# Fitting a minibinder to a sigma factor

A tyrosine sat in the middle of the binding site, with leucines and an isoleucine to one side and a mixture of polar and nonpolar side chains to the other. It belonged to the target, a sigma-70 family RNA polymerase sigma factor from Cytophagales. Every structure and binding effect described here was computed, not measured.

Target sequence: MPKQTPDIHEDESLIRAYQNSGDMQVVGVLFKKYMHLVYGVCLKYFKNKEESQDAVMQIFEKLTDKLQTQEVDNFKSWLYVLSKNHCLMQLRSVKYKNQQVTKDIDSTHVESDLLMHHNDEPLLEEDLQELEKCIEELQNEQKRCIELFYLENRSYKEVEEATNYDLKKVKSYIQNGKRNLKICMEKNSER

Starting binder, 65 residues in three helices: MSRIRRFRRSPGPTREDIIYYYNMLILLFSILMDDSGDEPTERSERLMIMLLKLAIRLRRRKFRR

Here is the predicted structure of the unmutated complex.
């Protein structure tokens, strides 16, 4: 008995609302429910955080376009297939295997209004400042691995090389570091 | 103290500042969306929407105009 059956009404409602309005916040809600699935799929195939993050964004763009024109019976399954197919196509591309540089990211001036014109930005800044504080409070090994993996976009293997921790320890430090960050953020939150 | 100091200042953030901000948002989202099933929904939803809007704007569609 999948628990998703009671939620199928919610997914269908969100899809219909998006089709009627084009509101990105509506499809964002729907995508949020399953983003762990999408990111997990991407990380499984690319084994690289930066490439996985890029793939998640590309999949979201495909999702917003395809939902405008397609009937979807089971959104979770449909999204899984969309994500898997996207990753497989990227892995088969000669561009992925042989290319080192992307041509369309050469401009460095990004308008500050991309990030600063919404009400959510000040609240998010406070969360990010708190996250910075929590990172500083991590055990040294955890902090180093989190910084390399997330902030410097290194692969697990690159973190292993930079730290001389074996791969199993790198993964453990990252996972335990994330758990400790969550605890720290929750304690500093006014819940 | 805070490393998010230049994000709102003139002459505005560099590409490196934006990447740092984005990576911090990814880390924050990863923490909030833990598969343990007890993550806050409302904050995580706003984070995801912000990440997607930012990613779309940083990609060629908004960046190139």
């Amino acid at each position: 008995m999948p628990k998703q059956t009671p939620d199928i009404h919610e997914d269908e409602s969100l899809i219909r609302a998006y089709q009627n309005s084009g509101d990105m916040q509506v499809v964002g809600v729907l995508f949020k429910k399953y983003m762990h699935l999408v990111y997990g799929v991407c990380l499984k195939y690319f084994k690289n955080k930066e490439e996985s993050q890029d793939a998640v964004m590309q999949i979201f763009e495909k999702l917003t376009d395809k939902l405008q024109t397609q009937e979807v019976d089971n959104f979770k399954s449909w999204l899984y297939v969309l994500s898997k197919n996207h990753c497989l196509m990227q892995l088969r591309s000669v561009k992925y295997k042989n290319q080192q540089v992307t041509k369309d990211i050469d401009s460095t001036h990004v308008e500050s209004d991309l990030l600063m014109h919404h009400n959510d930005e000040p609240l998010l800044e406070e969360d990010l400042q708190e996250l910075e504080k929590c990172i500083e409070e991590l055990q040294n090994e955890q902090k180093r691995c989190i910084e390399l993996f997330y902030l410097e976009n290194r692969s697990y293997k690159e973190v292993e090389e930079a730290t001389n921790y074996d791969l199993k320890k790198v993964k453990s430090y990252i996972q335990n570091g994330k758990r400790n960050l969550k605890i720290c953020m929750e304690k500093n939150s006014e819940r | 103290m805070s490393r998010i100091r230049r994000f709102r200042r003139s002459p505005g953030p560099t590409r490196e500042d934006i990447i740092y901000y984005y990576n911090m948002l990814i880390l924050l989202f990863s923490i909030l969306m833990d598969d343990s099933g007890d993550e806050p929904t409302e904050r995580s939803e706003r984070l995801m929407i912000m990440l997607l809007k930012l990613a779309i704007r940083l990609r060629r569609r908004k960046f190139r105009r």

In the starting model, binder helix 2 lay across that tyrosine, target Y150, and the nonpolar patch around L128, L131 and L181. Helix 1 met target E125 and E132, while helix 3 reached target F31, M57, F60 and L124. Each mutant was made from the current lead, initially this design, and compared with it.

## The target-facing sides of helices 2 and 3

With I49T+L58Y, both in helix 3, the predicted association with the target seemed to hold. Binder I49 had only grazed target G28, and threonine made no lasting contact. At position 58, tyrosine reached target I105, where leucine had found no partner. The binder shifted and its P13 left target S112, so gains and losses may have cancelled. Neither change was kept.

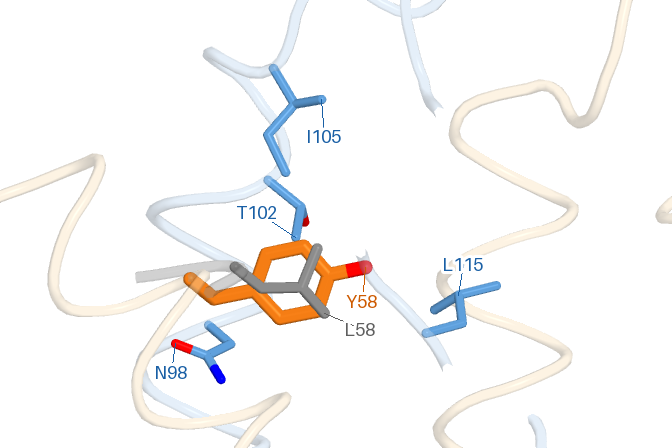
L58Y near target T102, I105 and L115, with the old binder laid onto the new pose, the old side chain gray, the new one orange and target residues blue. Dashes in these pictures mark polar contacts in a single prediction; the text counts only contacts that most of the models share.

Once N23H was introduced in helix 2, the binder was predicted to be neither tighter nor weaker. Histidine preserved asparagine's hydrogen bond to the backbone of target L151 and, in a shifted pose, also touched N153. Both side chains can donate a hydrogen bond, which may explain the tie. The current lead retained N23.

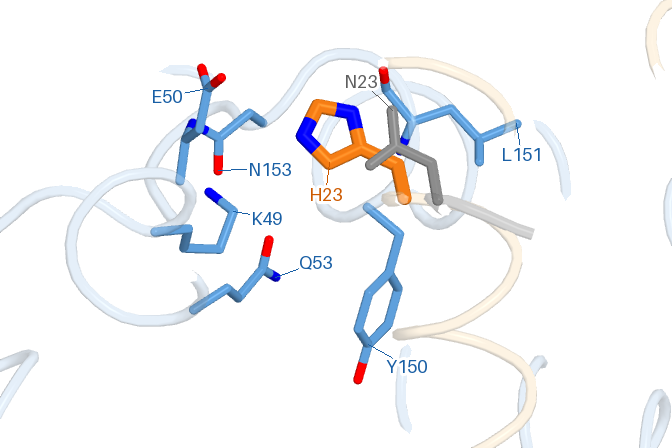
N23H beside target Y150, L151 and N153.

Against the current lead, I31Q likely lost on computed binding. In helix 2, I31 had rested against target L181 and K182, whereas the mutant could not be placed reliably. A leucine and the hydrocarbon stem of a lysine offer a nonpolar surface, which probably suited isoleucine better than an amide. The change was dropped.

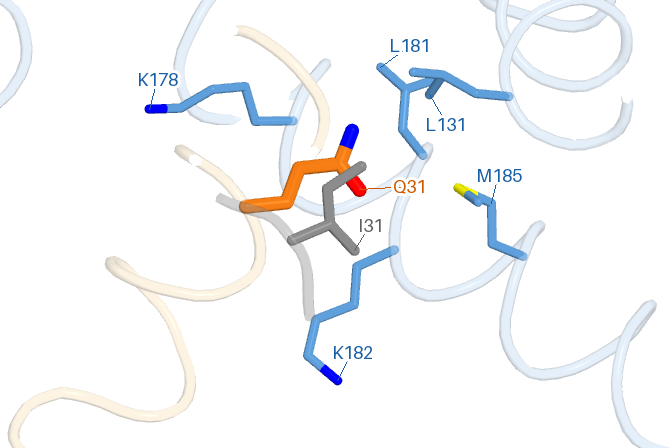
I31Q among target K178, L181, K182 and M185.

The predicted outcome of M24I+I56R was a more stable complex. In helix 2, I24 kept methionine's contacts with target L131, E132 and L151 and exchanged I135 for L128. In helix 3, I56 had touched target F60; arginine instead lay against target G22 and M24, hydrogen bonding to target Y18 and the G22 backbone. The pose shifted, bringing binder F29 onto target F31 and M57. Either the branched side chain's fit or arginine's polar reach could have helped, and the pair became the current lead.

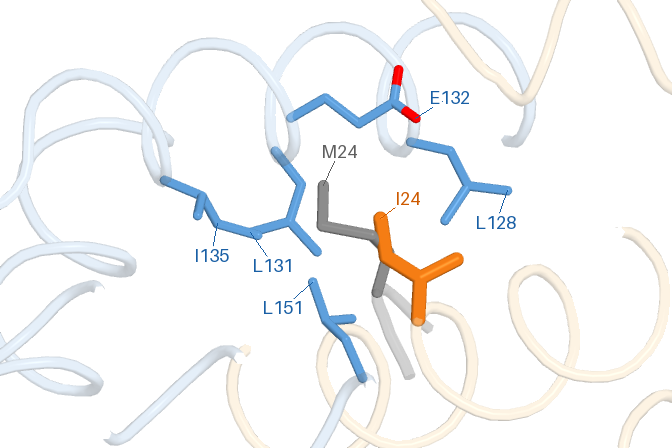
M24I against target L128, L131, E132, I135 and L151.

With L52K+R56M, the modelled association seemed to deteriorate. In helix 3, L52 had nestled among target M24, V27, M57, E61 and T64. The binder now sat differently, with lysine only brushing target N153 and R154, and M56 replacing none of arginine's contacts. The cost of burying a charge and the loss of hydrogen bonds were both plausible causes. Both changes were discarded.

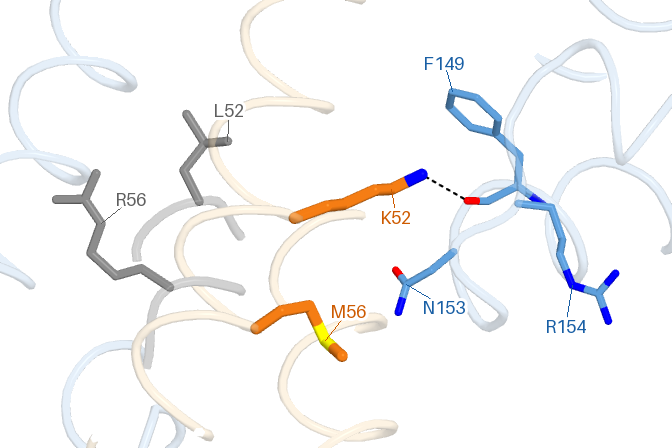
L52K+R56M with target F149, N153 and R154, the old binder laid onto the new pose.

Once L25I+R61F was introduced, predicted binding became neither tighter nor weaker. In helix 2, L25 had touched target L124 and L128, but I25, in a different pose, only skimmed M57. In helix 3, phenylalanine gave up R61's faint contact with target H109. The contacts did not explain the tie, and the current lead stayed.

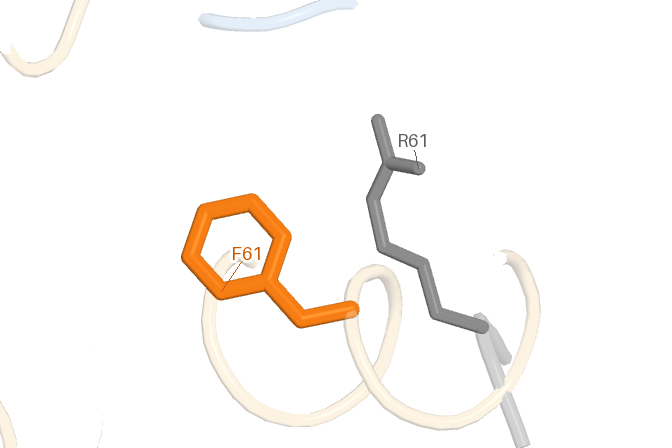
R61F, with the old binder laid onto the new pose and no target residue near enough to draw.

## Around the second loop and the end of helix 3

Against the current lead, G37Y+K62I likely lost on predicted binding. Binder G37, in the loop, had lightly touched target M35, H36 and Y39, while tyrosine found no stable partner. Position 62 in helix 3 had none before or after. The pose shifted, and binder M33 lost its packing against target Q53. The loop may have needed glycine's flexibility, though that change was not tested alone. Neither was kept.

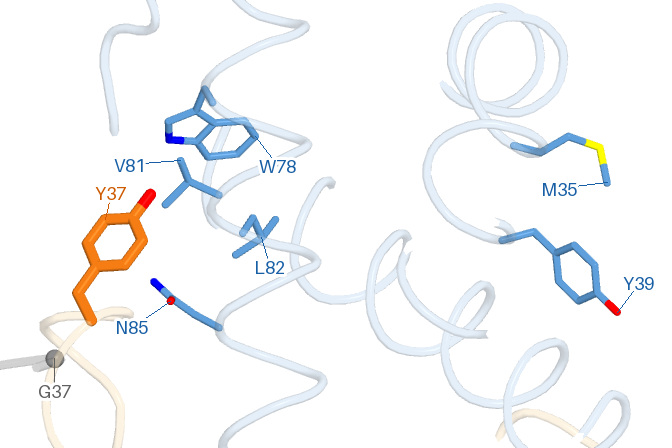
G37Y near target M35, Y39 and W78.

M33E+R61Q left the computed stability of the complex about unchanged. Late in helix 2, M33 had lain among target M35, Y39, Q53 and V56, with a backbone hydrogen bond to Q53. Glutamate met target K84 instead, and Q61 lost the light touch on target H109. In the shifted pose, binder F29 traded target F31 and M57 for Y45 and L88, perhaps compensating. The current lead stood.

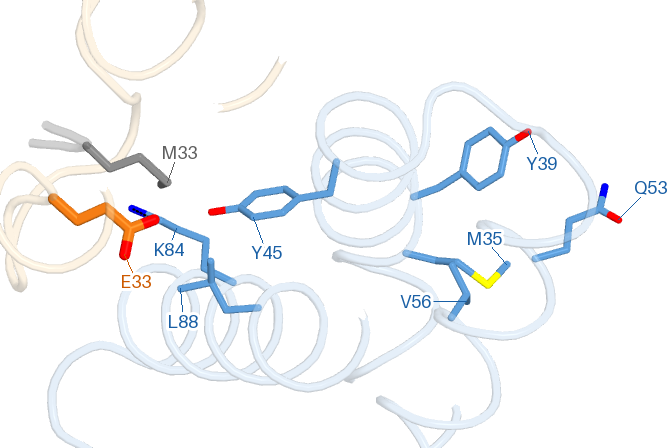
M33E with target M35, Y39, Q53, V56 and K84.

With L54E+R61H, both in helix 3, the predicted association seemed to weaken. Binder L54 had covered target L115, whereas glutamate scarcely reached M116, and H61 held no contact. Other replacements of R61 had appeared in tied mutants, so suspicion fell, without proof, on placing a charge opposite a leucine. The pair was set aside.

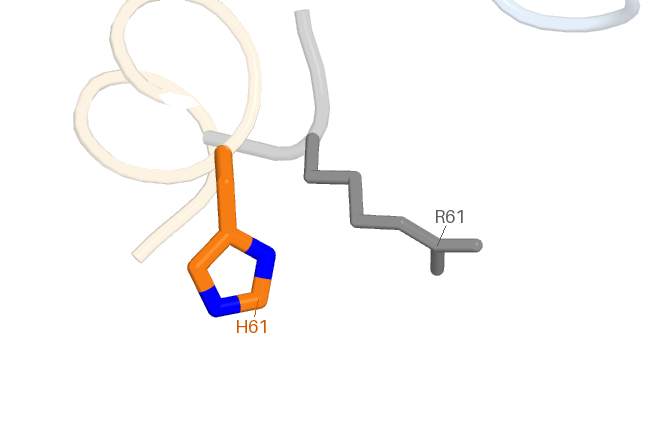
R61H, with the old binder overlaid on the new pose and no target residue within drawing range.

## Along helix 2

Once L28F was introduced, the design became a weaker binder in the prediction. Leucine had contacted target D127, L128 and L131, and the ring added L124 and M185. Elsewhere, however, binder S30 and R56 lost hydrogen bonds to target D54 and G22, and binder E45 left target F31. The extra bulk may have disturbed the wider fit, so more local contact was no guarantee of benefit. L28 stayed.

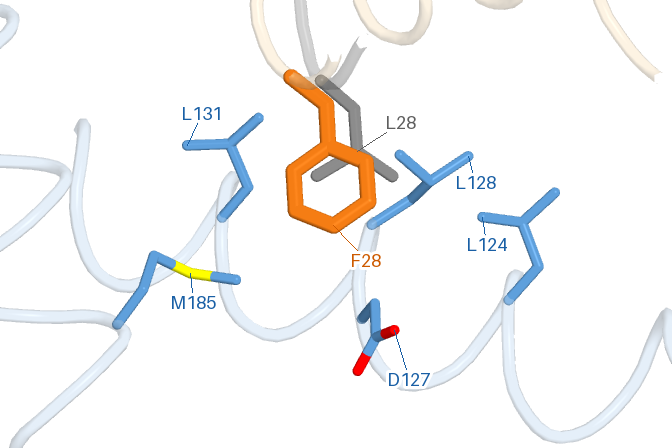
L28F among target L124, D127, L128, L131 and M185.

Against the current lead, M33F likely lost on modelled binding. Phenylalanine kept none of methionine's contacts with target M35, Y39, Q53 and V56. The pose shifted, and binder S30 lost hydrogen bonds to target D54 and K178. The rigid ring apparently fitted poorly and, unlike glutamate earlier, found no alternative partner. Methionine was retained.

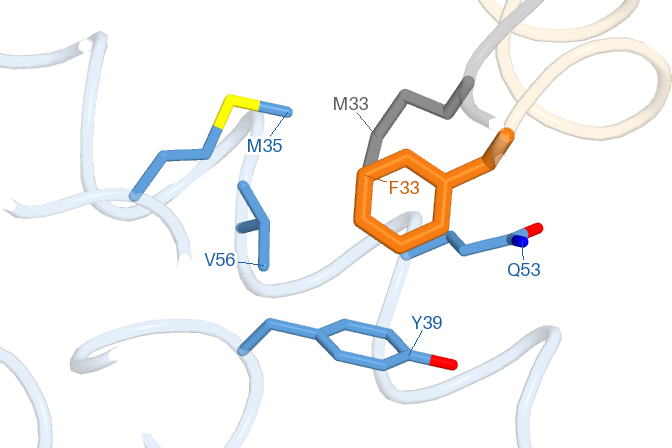
M33F beside target M35, Y39, Q53 and V56.

The predicted outcome of L27I+E45Y was a far less stable complex. Binder L27 had sat against target L131, Y150 and L181, and E45, in helix 3, against target F31 and K32. No dependable pose emerged for the mutant. Branching near the backbone at 27 or a bulky ring at 45 could have spoiled the fit, but their effects could not be separated. Both were dropped.

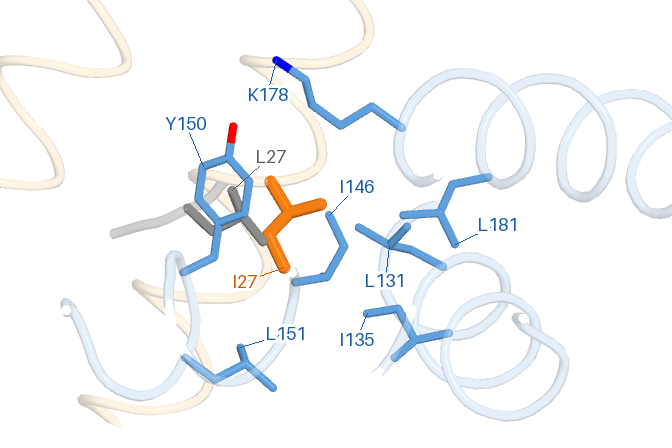
L27I surrounded by target L131, I135, Y150 and L181.

With R15Y, the computed association seemed to hold. At the start of helix 2, arginine had hydrogen bonded to the backbone of target K103 and I105. Tyrosine lay along target I105, D106, S107 and V110, and its backbone bonded to that of T108. This looked like an even exchange, and R15 remained.

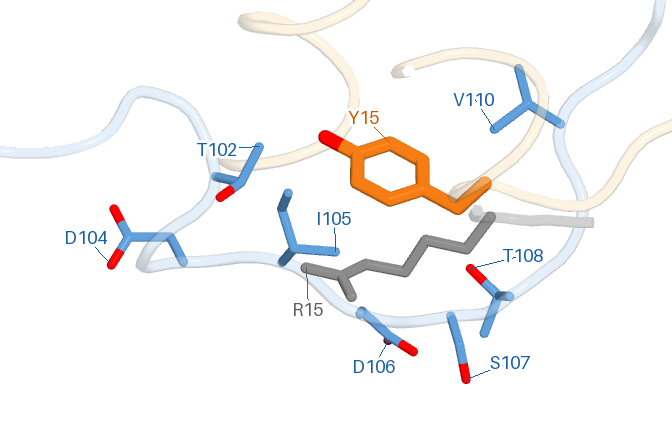
R15Y alongside target I105, D106, S107, T108 and V110.

Once I26F+D38E was introduced, the design became a tighter binder by prediction. Binder I26 had touched target M57 and Y150; phenylalanine kept both and extended to D54, Q58 and N98. Loop position 38 merely moved its glancing contact from target H36 to M35. Elsewhere, binder R43 gained a salt bridge to target E121. The ring's broader coverage seemed the likelier cause, although it was not isolated. Both changes entered the current lead.

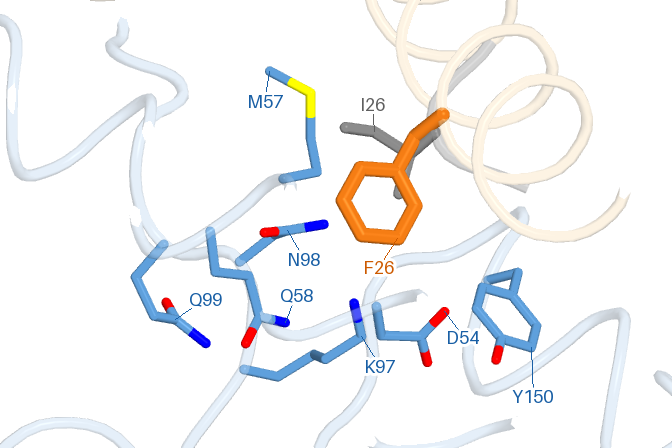
I26F with target D54, M57, Q58, N98 and Y150.

## The middle of helix 3

Against the current lead, A55R likely won on predicted binding. Alanine had hardly reached target E61. Arginine lay against target M57 and E61 and formed a salt bridge with the latter, suggesting that both its long stem and its charged tip were useful. Other contacts rearranged too: binder L25 regained target L128, while binder D35 lost a salt bridge to target K49. This single change was carried forward.

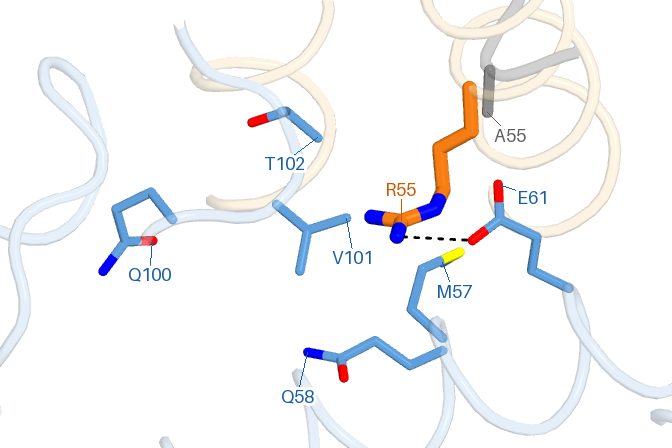
A55R next to target M57, Q58 and E61.

F29M+M50Y left the predicted stability of the complex about the same. In helix 2, M29 kept target M57 but lost F31. In helix 3, Y50 preserved the contact with target L124 and added a hydrogen bond to the L115 backbone. One gain may have offset one loss, and neither change was adopted.

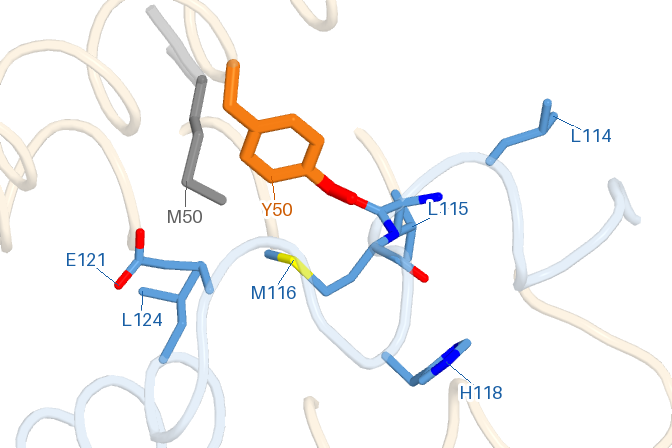
M50Y near target L115, E121 and L124.

## Helix 1 and the surface around target M57

With I4V+L52E, the modelled association seemed to deteriorate sharply. In helix 1, valine kept target L128 and Q129 and exchanged E125 for E132. Binder L52 had contacted target M24, M57, F60 and E61, but glutamate held none of them, and the binder took a different pose. A carboxylate probably suited neither that nonpolar surface nor nearby E61. This echoed L52K, although neither charge was tested alone. The mutant was discarded.

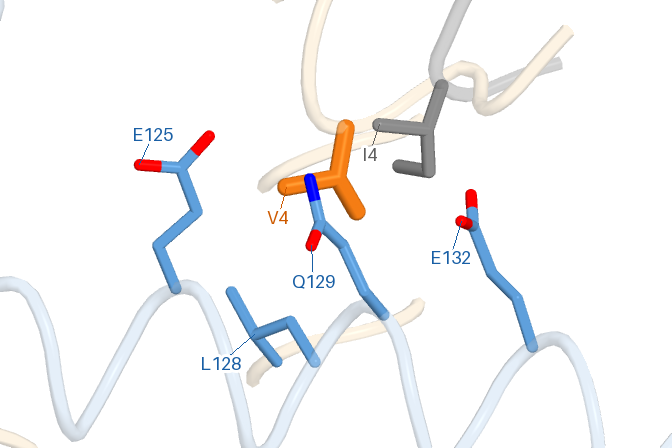
I4V beside target E125, L128, Q129 and E132.

Once I4L+F26Q was introduced, the binder was expected to be weaker. Like valine, L4 touched target L128, Q129 and E132 and let go of E125. In helix 2, Q26 hydrogen bonded to target D54 but gave up the ring's packing across Q53, D54, M57 and Y150. The polar bond probably did not repay the lost coverage, though I4L may have contributed. Neither change was kept.

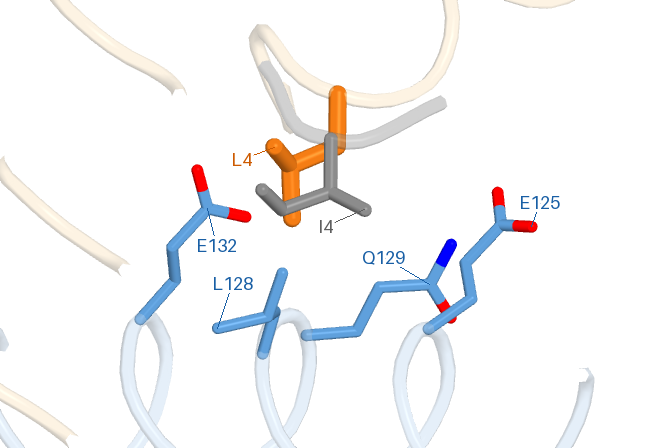
I4L against target E125, L128, Q129 and E132.

## The interface as a whole

The best design carried M24I+I26F+D38E+A55R+I56R. It was predicted to bind far better than the start, and its interface was modelled with confidence.

Final sequence: MSRIRRFRRSPGPTREDIIYYYNILFLLFSILMDDSGEEPTERSERLMIMLLKLRRRLRRRKFRR

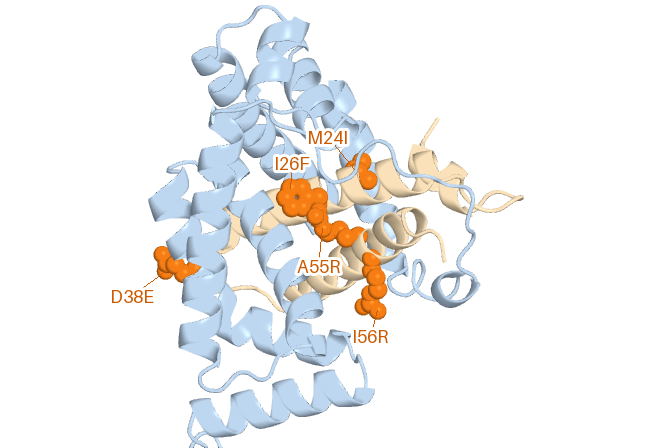
The final complex, with the target pale blue, the binder pale orange and the side chains changed from the start as orange spheres.

The predictions favored a largely nonpolar face on helix 2. Aliphatic side chains at binder positions 24, 27, 28 and 31 covered the target patch around L128, L131 and L181, while an aromatic ring at 26 spanned target M57 and Y150. A hydrogen bond donor at 23 suited the backbone of target L151. On helix 3, they favored leucines at 52 and 54 and an arginine at 55 to pair with target E61, the only improvement traced to a single change. Binder I24 and R56 were supported only as a pair, as were F26 and E38.

They disfavored glutamine at binder position 31 and phenylalanine at 28 or 33. Less directly, through paired changes, they argued against a charge at 52, glutamate at 54, glutamine at 26, tyrosine in place of the loop glycine at 37, and L27I together with E45Y. Overall, the predictions favored covering the target's nonpolar surfaces with side chains of matching size and adding charge where it could reach an opposite one.